Substitutions in a minibinder against a polymerase nucleotidyl transferase domain-containing protein

The target, a polymerase nucleotidyl transferase domain-containing protein, is represented by this sequence: MNRENLVRTIKEILQSSGIKKAYLFGSFARNEKKYHDIDIAIKPPKDFSLLDLAHLENVLEDKTNKKIDIGTIDSIHPLVKKYVKKDLIALL

The starting minibinder is: SITFELKLGDTTYILEAEQSSPNTLNLRVYKKGEPDNPILQYDDVPSDLLLEVLSIMEKRIMELARTEKEKEKINLIFYDFYFVLRKLQ

Modelled complex:
Amino acid sequence: MNRENLVRTIKEILQSSGIKKAYLFGSFARNEKKYHDIDIAIKPPKDFSLLDLAHLENVLEDKTNKKIDIGTIDSIHPLVKKYVKKDLIALL
Amino acid sequence: SITFELKLGDTTYILEAEQSSPNTLNLRVYKKGEPDNPILQYDDVPSDLLLEVLSIMEKRIMELARTEKEKEKINLIFYDFYFVLRKLQ
């Protein structure tokens, strides 16, 4: 699946899951030739549990055949901020 | 080990993860300055149970929250904790 089809598929799944704000970050967002995973930052909806997040990751992995790692844009920990703030590209 | 700070009111809690074997983690929550008196402790958690144990831990810590703002903070810090433990392991 090429980059444009991956991005479209990810947008569709995020929207159907009730996500209203999301960004790509990391090596995939930088359009690097080699990447191991697709890093997504979301604003979680109200009452969105860790189990809901893990389910969303599984759906995305199933449809894209890529490793998906989801973080939040509301991150408060420095280690997570370090990963998320680089090279954000808006998805929603 | 990996530690996260969570301030609820005037009390600061530490969420700690420490590798106990190549494939297991010890997870603890304790008041800052009281590491030998954890309020929650889960030993030798395998990676395939990490999500379940973190969900249980979050539910237990939610009992300490006194405001909706504190509940939101707890939820966000457990997202961060899950992300770091999974991504960096």

Every structure described here, and every gain, loss or lack of change, is a computational estimate and not a measurement.

1. What happens when the starting design takes Y79F and D80G in its second helix? The modelled interaction gets much weaker. Binder Y79 lies against target P44, F48, L50, L53 and T72 and hydrogen-bonds to the F48 backbone. Binder D80 hydrogen-bonds to target S75 and to the backbone of I76 and H77. The substitutions remove the tyrosine hydroxyl and the whole aspartate side chain, and the variant cannot be placed reliably on the target. Lost hydrogen bonds and glycine's tendency to loosen helices are plausible causes, though this round cannot separate them. The starting sequence remains the working design.

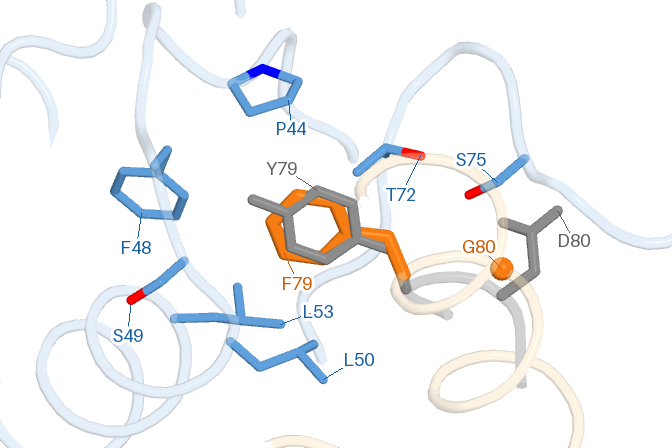
Y79F and D80G, with old side chains in gray and new ones in orange, appear beside target residues in blue, including F48, L50, T72 and S75. These views use one predicted model apiece and draw its polar contacts as dashes; a bond that most other predictions lack is treated as absent in the text.

2. How does T3P, in the binder's N-terminal loop, affect the design? It makes the modelled interaction stronger. Threonine only grazes target H77, whereas with proline the backbone at this position forms a hydrogen bond to that histidine. Proline restricts backbone motion, so it may hold the loop in a shape that suits the bond. T3P joins the working design.

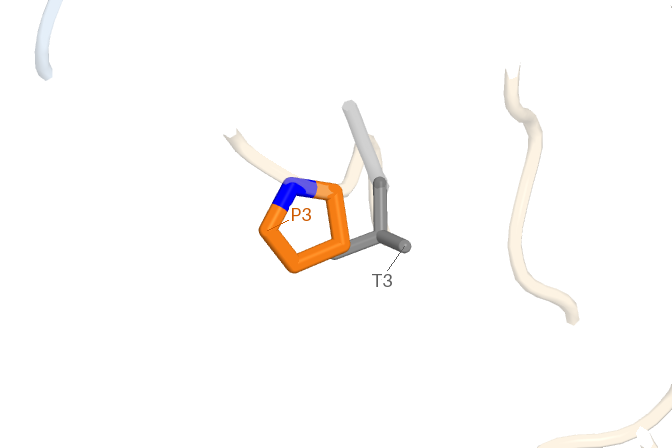
T3P is shown with no target residue near enough to draw.

3. What does L76S do in the binder's second helix? The modelled interaction weakens. Leucine rests against target D74 and I76, but the shorter, polar serine hardly reaches either. This suggests that the position benefits from enough nonpolar bulk to cover that stretch of target loop. The working design keeps L76.

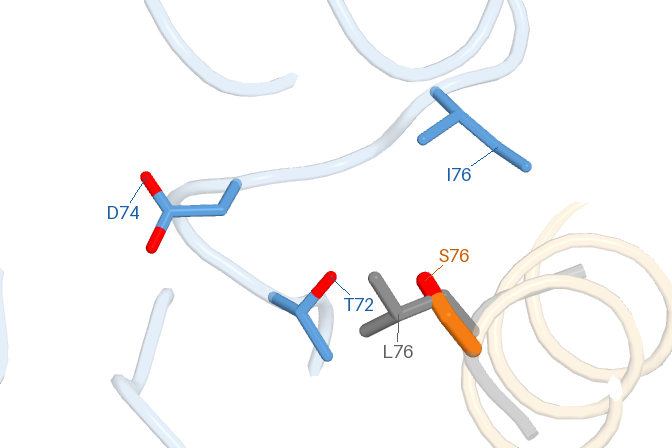
L76S is shown beside target T72, D74 and I76.

4. What follows from pairing F4H in the N-terminal loop with D80Q in the second helix? The result is a far weaker modelled interaction. Binder F4 and D80 both lean on target H77, and D80 also touches target S75 and V80 while bonding to the loop's backbone. With the substitutions, no dependable bound arrangement emerges. Histidine is more polar than phenylalanine, and glutamine is longer than aspartate and uncharged, so either could disturb the fit around H77. Neither is kept.

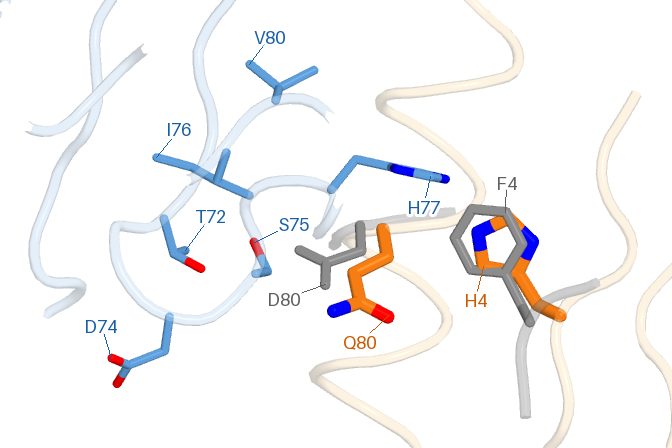
D80Q and F4H are shown with nearby target residues, including S75, I76, H77 and V80.

5. How does the design respond to I14V in its second strand? The modelled interaction stays about the same. Neither residue keeps up any contact with the target, and both are branched, nonpolar side chains that suit a strand, so the fold probably absorbs the change. The working design retains I14.

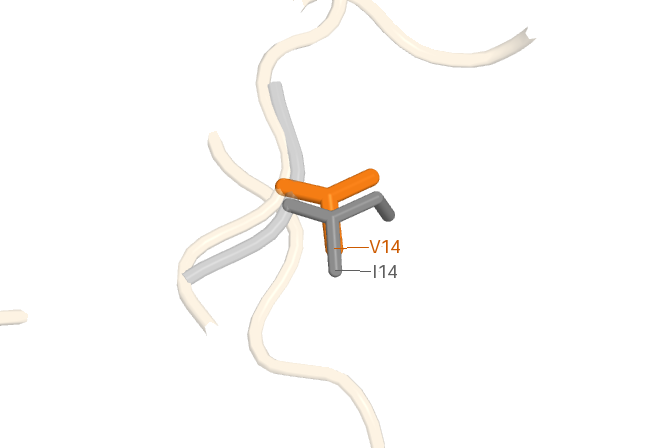
I14V appears without target residues, as none lies close enough.

6. What is the effect of D80I alone? The modelled interaction becomes much weaker, and the binder's position on the target turns uncertain. Aspartate accepts hydrogen bonds from the backbone of target I76 and H77, which isoleucine's hydrocarbon side chain cannot do. Because nothing else changes, this round shows that binder position 80 matters in its own right, probably because the exposed target backbone needs a compact polar partner. D80 stays.

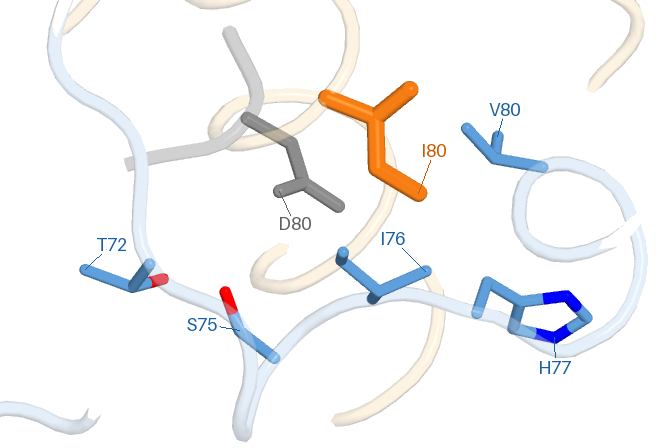
D80I is shown among target T72, S75, I76, H77 and V80.

7. What comes of N75R with Y82H, both in the second helix? Together they strengthen the modelled interaction. Binder position 75 only brushes target F48, before and after. At position 82, histidine keeps tyrosine's contact with target L50 and its hydrogen bond to E57, but no longer lies against L53. Meanwhile, binder R86 gains a backbone hydrogen bond with target K67. That bond may contribute, but the contacts at the substituted positions do not explain the gain, and neither substitution can be credited alone. Both enter the working design.

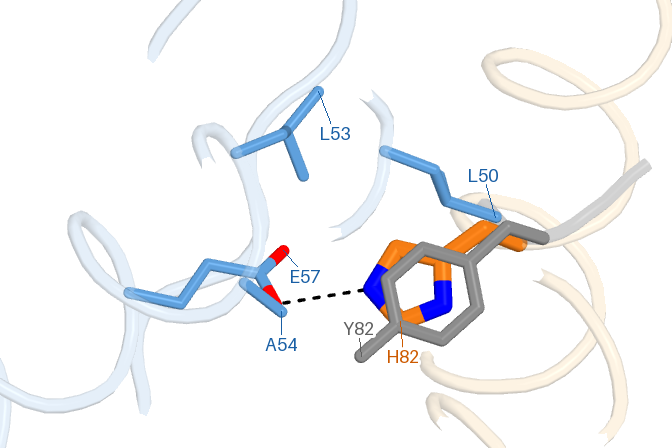
Y82H is shown next to target L50, L53, A54 and E57.

8. How do L51V and S55A in the first helix fare alongside I77V in the second? The modelled interaction gets stronger. Binder V51 still meets target L50 and A54 but gives up leucine's contact with target L51. Binder A55 rests on target L51 as serine does, and binder V77 preserves the contact with target I76. Elsewhere, binder H82 loses its hydrogen bond to target E57. Smaller side chains might let the surfaces settle together, and alanine suits both a helix and a nonpolar neighbour, but the contacts offer no clear cause. All three are carried forward as a group.

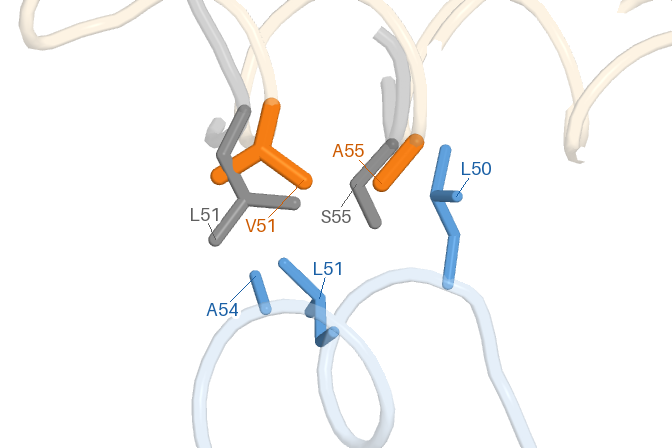
Binder substitutions L51V and S55A are shown with target L50, L51 and A54.

9. What happens with L76G, F83P and V84T in the second helix? The modelled interaction weakens sharply. In the working design, binder F83 sits against target F25, D69, I70, G71, V80 and Y83. Binder L76 covers target D74 and I76, while binder V84 only skims target L79 and V80. The variant has no trustworthy placement. Losing the aromatic ring and the leucine probably strips away packing, and both proline and glycine can destabilize a helix, though each substitution's share is unknown. The working design is unchanged.

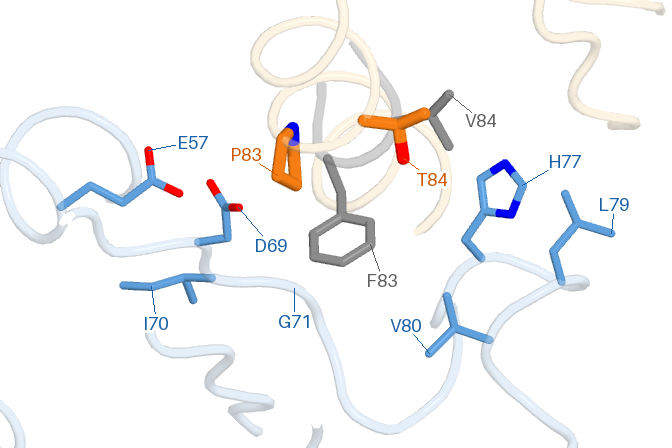
F83P and V84T are shown with target residues including D69, I70, G71, L79 and V80.

10. What does the combination of F4L and D80Q do? It leaves the modelled interaction far weaker. Binder L4 scarcely reaches target H77, where phenylalanine makes steady contact. Binder Q80 still touches target S75 and H77, but loses the contact with V80 and the hydrogen bonds to the I76 and H77 backbone. The effects spread: binder P3 loses its bond to target H77, and binder L76 and V77 come away from target I76. A new contact between binder L76 and target S75, and a restored bond from binder H82 to target E57, do not compensate. The fit along this target loop appears to slip, through either substitution or both, and the pair is set aside.

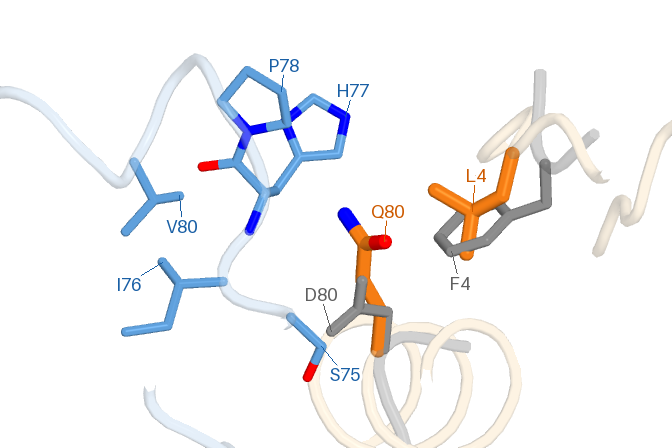
D80Q and F4L are shown with target S75, I76, H77, P78 and V80.

11. How does E63L in the first helix affect the design? There is little change in the modelled interaction. Exchanging a charged side chain for a nonpolar one is a large chemical step, but neither engages the target steadily, and both are comfortable in a helix. The working design keeps E63.

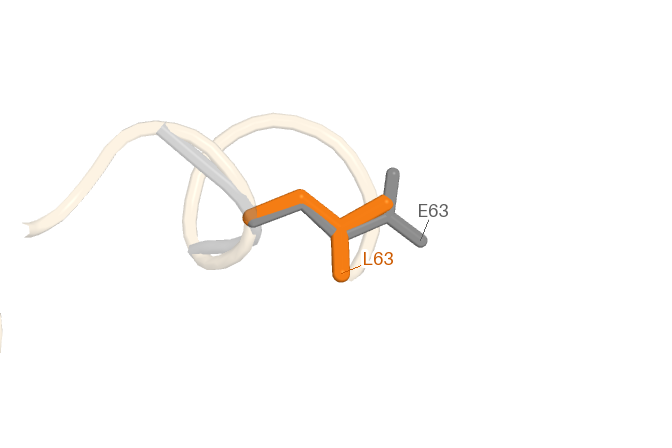
E63L is shown with no target residue in drawing range.

12. What results from F4L in the N-terminal loop, E58A in the first helix and F78R in the second? A much weaker modelled interaction results. Beforehand, binder F4 lies against target H77, while binder E58 and F78 make only glancing contact with target L50. Afterwards, the complex cannot be predicted with confidence. F4L also features in round 10, which hints that the ring matters, but arginine at position 78 or the loss of E58 could also unsettle the binder's own helices. None of the three is adopted.

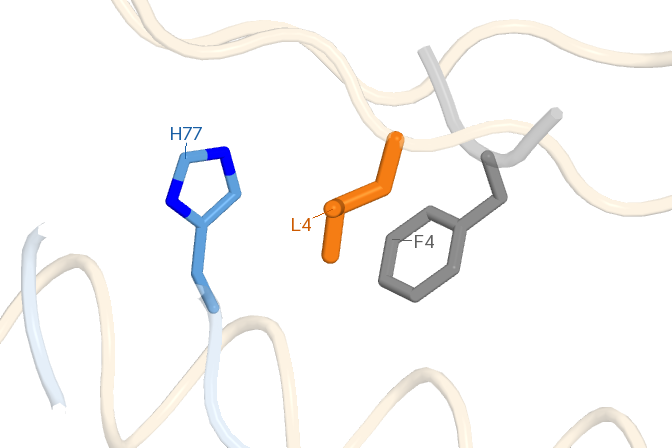
F4L is shown beside target H77.

13. What do K31R in the third strand and E68D in the second helix do together? The modelled interaction holds roughly steady. Each substitution preserves its charge, and neither position has a lasting contact with the target before or after. Binder F83 loses its contact with target Y83, apparently at little cost. The working design stays as it is.

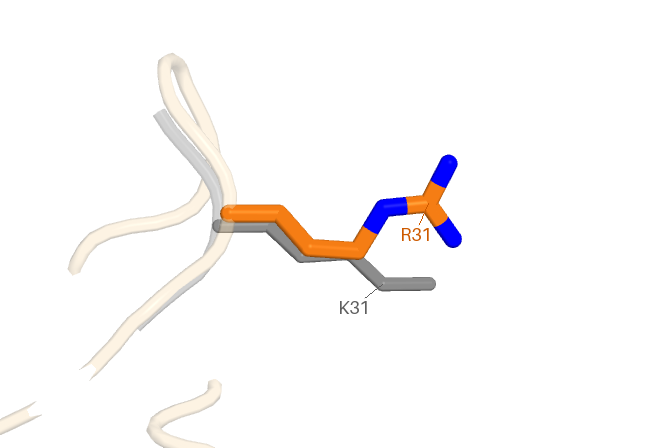
K31R appears alone, with no target residue close enough to include.

14. What happens when H82Y restores the original tyrosine? The modelled interaction is about as strong as before. Histidine touches target L50, while tyrosine also reaches target L53 and E57 and hydrogen-bonds to E57. These added contacts bring no clear predicted benefit, so either ring seems acceptable in this setting, which is further reason not to credit round 7 to histidine alone. H82 remains in the working design.

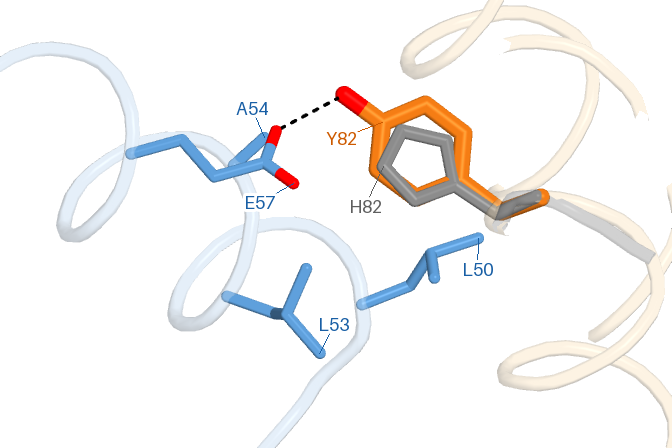
H82Y is shown with target L50, L53, A54 and E57.

15. How does the design respond to L76Q, F83P and K87P in its second helix? Its modelled interaction gets far weaker. Binder K87 forms salt bridges with target D37, D39 and D69, binder F83 occupies the site around target F25, I70 and V80, and binder L76 lies along target D74 and I76. The variant finds no reliable position on the target. It loses a positive charge facing an acidic patch, an aromatic ring and a nonpolar contact, and its prolines probably distort the end of the helix. Any of these could contribute, and all three substitutions are dropped.

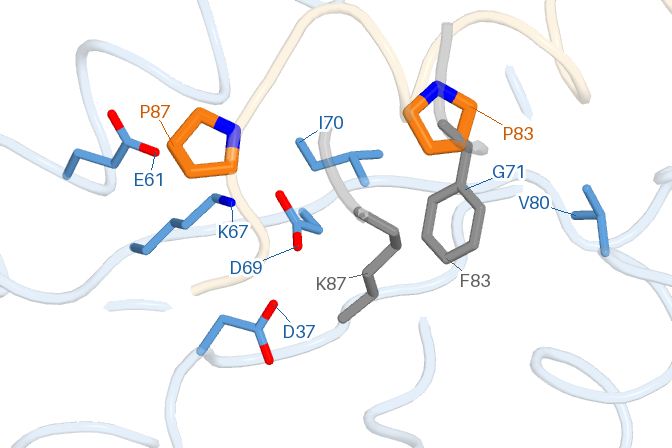
F83P and K87P are shown with the variant laid onto the earlier design's pose, near target residues including D37, D69, I70 and V80.

16. What does E68D do by itself? It leaves the modelled interaction essentially unchanged. Neither glutamate nor the shorter aspartate makes a persistent target contact from this part of the binder's second helix, in keeping with round 13. The working design retains E68.

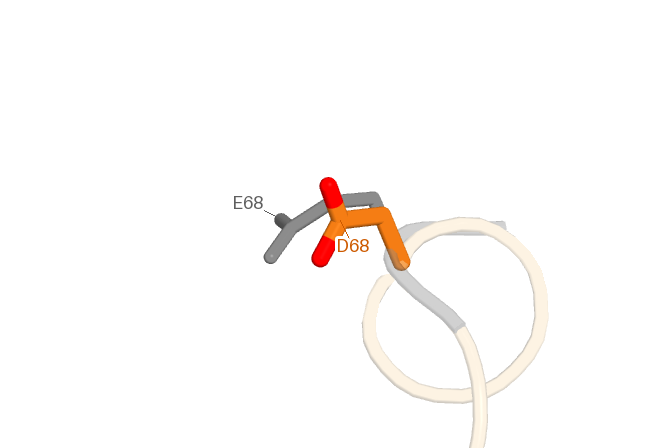
E68D is shown without target residues, since none is near enough.

17. What follows from I2Y and F4N in the N-terminal loop? The modelled interaction becomes much weaker. Binder I2 and F4 both rest against target H77, and I2 also forms a backbone hydrogen bond with it. Neither replacement holds a steady target contact. Binder P3 loses its bond to H77 too, binder L76 leaves target I76, and binder D80 leaves target V80. The loop therefore seems to support the neighbouring helix contacts, although the effects of the two substitutions cannot be separated. Neither is kept.

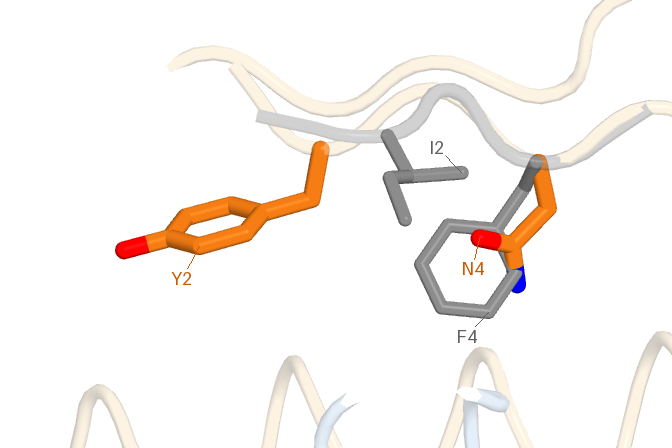
I2Y and F4N are shown with the old binder laid onto the new pose and no target residue close enough to draw.

The best design overall is the working design from round 8, which carries T3P, L51V, S55A, N75R, I77V and Y82H. Its modelled interaction is much stronger than that of the starting design, and its interface is predicted with confidence.

Its sequence is: SIPFELKLGDTTYILEAEQSSPNTLNLRVYKKGEPDNPILQYDDVPSDLLVEVLAIMEKRIMELARTEKEKEKIRLVFYDFHFVLRKLQ

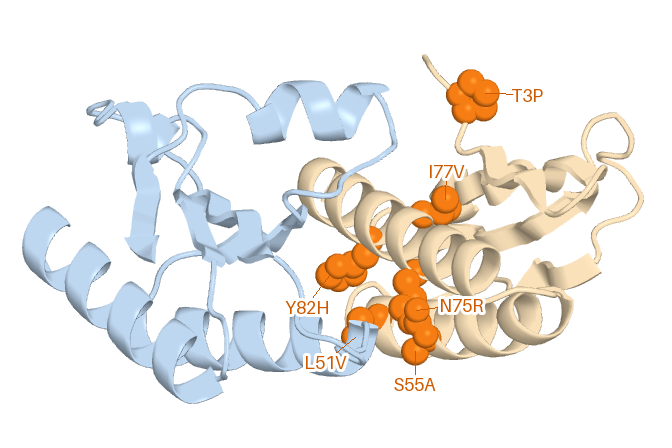
The whole final complex is shown with the target in pale blue, the binder in pale orange and the side chains that differ from the start as orange spheres.

What does this target want from a binder? The predictions favor a close fit around the target loop from D74 to H77. The clearest preference is for aspartate at binder position 80, where it hydrogen-bonds to the target backbone. Isoleucine there greatly weakens the modelled interaction, as does every combination tried with glycine or glutamine there. Nearby, leucine is favored over serine at binder position 76, and a branched nonpolar residue at 77 meets target I76. The binder's I2, P3 and F4 gather around target H77, with proline a predicted gain by itself.

Along the rest of the second helix, the favored designs keep tyrosine at 79 for packing and a bond to the target F48 backbone, histidine or tyrosine at 82, and phenylalanine at 83 against target F25, I70 and V80. Positive side chains at 86 and 87 face the target's acidic residues, with R86 pairing with E57, E61 and D69, and K87 with D37, D39 and D69. In the first helix, small nonpolar residues at 51 and 55 suit the patch formed by target L50, L51 and A54. Apart from position 82, these preferences rest on contacts or grouped substitutions and are less certain.

The predictions argue against combinations that put glycine or proline into the contacting stretch of the second helix or that replace binder F4. The substitutions tried away from the interface, at binder positions 14, 31, 63 and 68, make little predicted difference.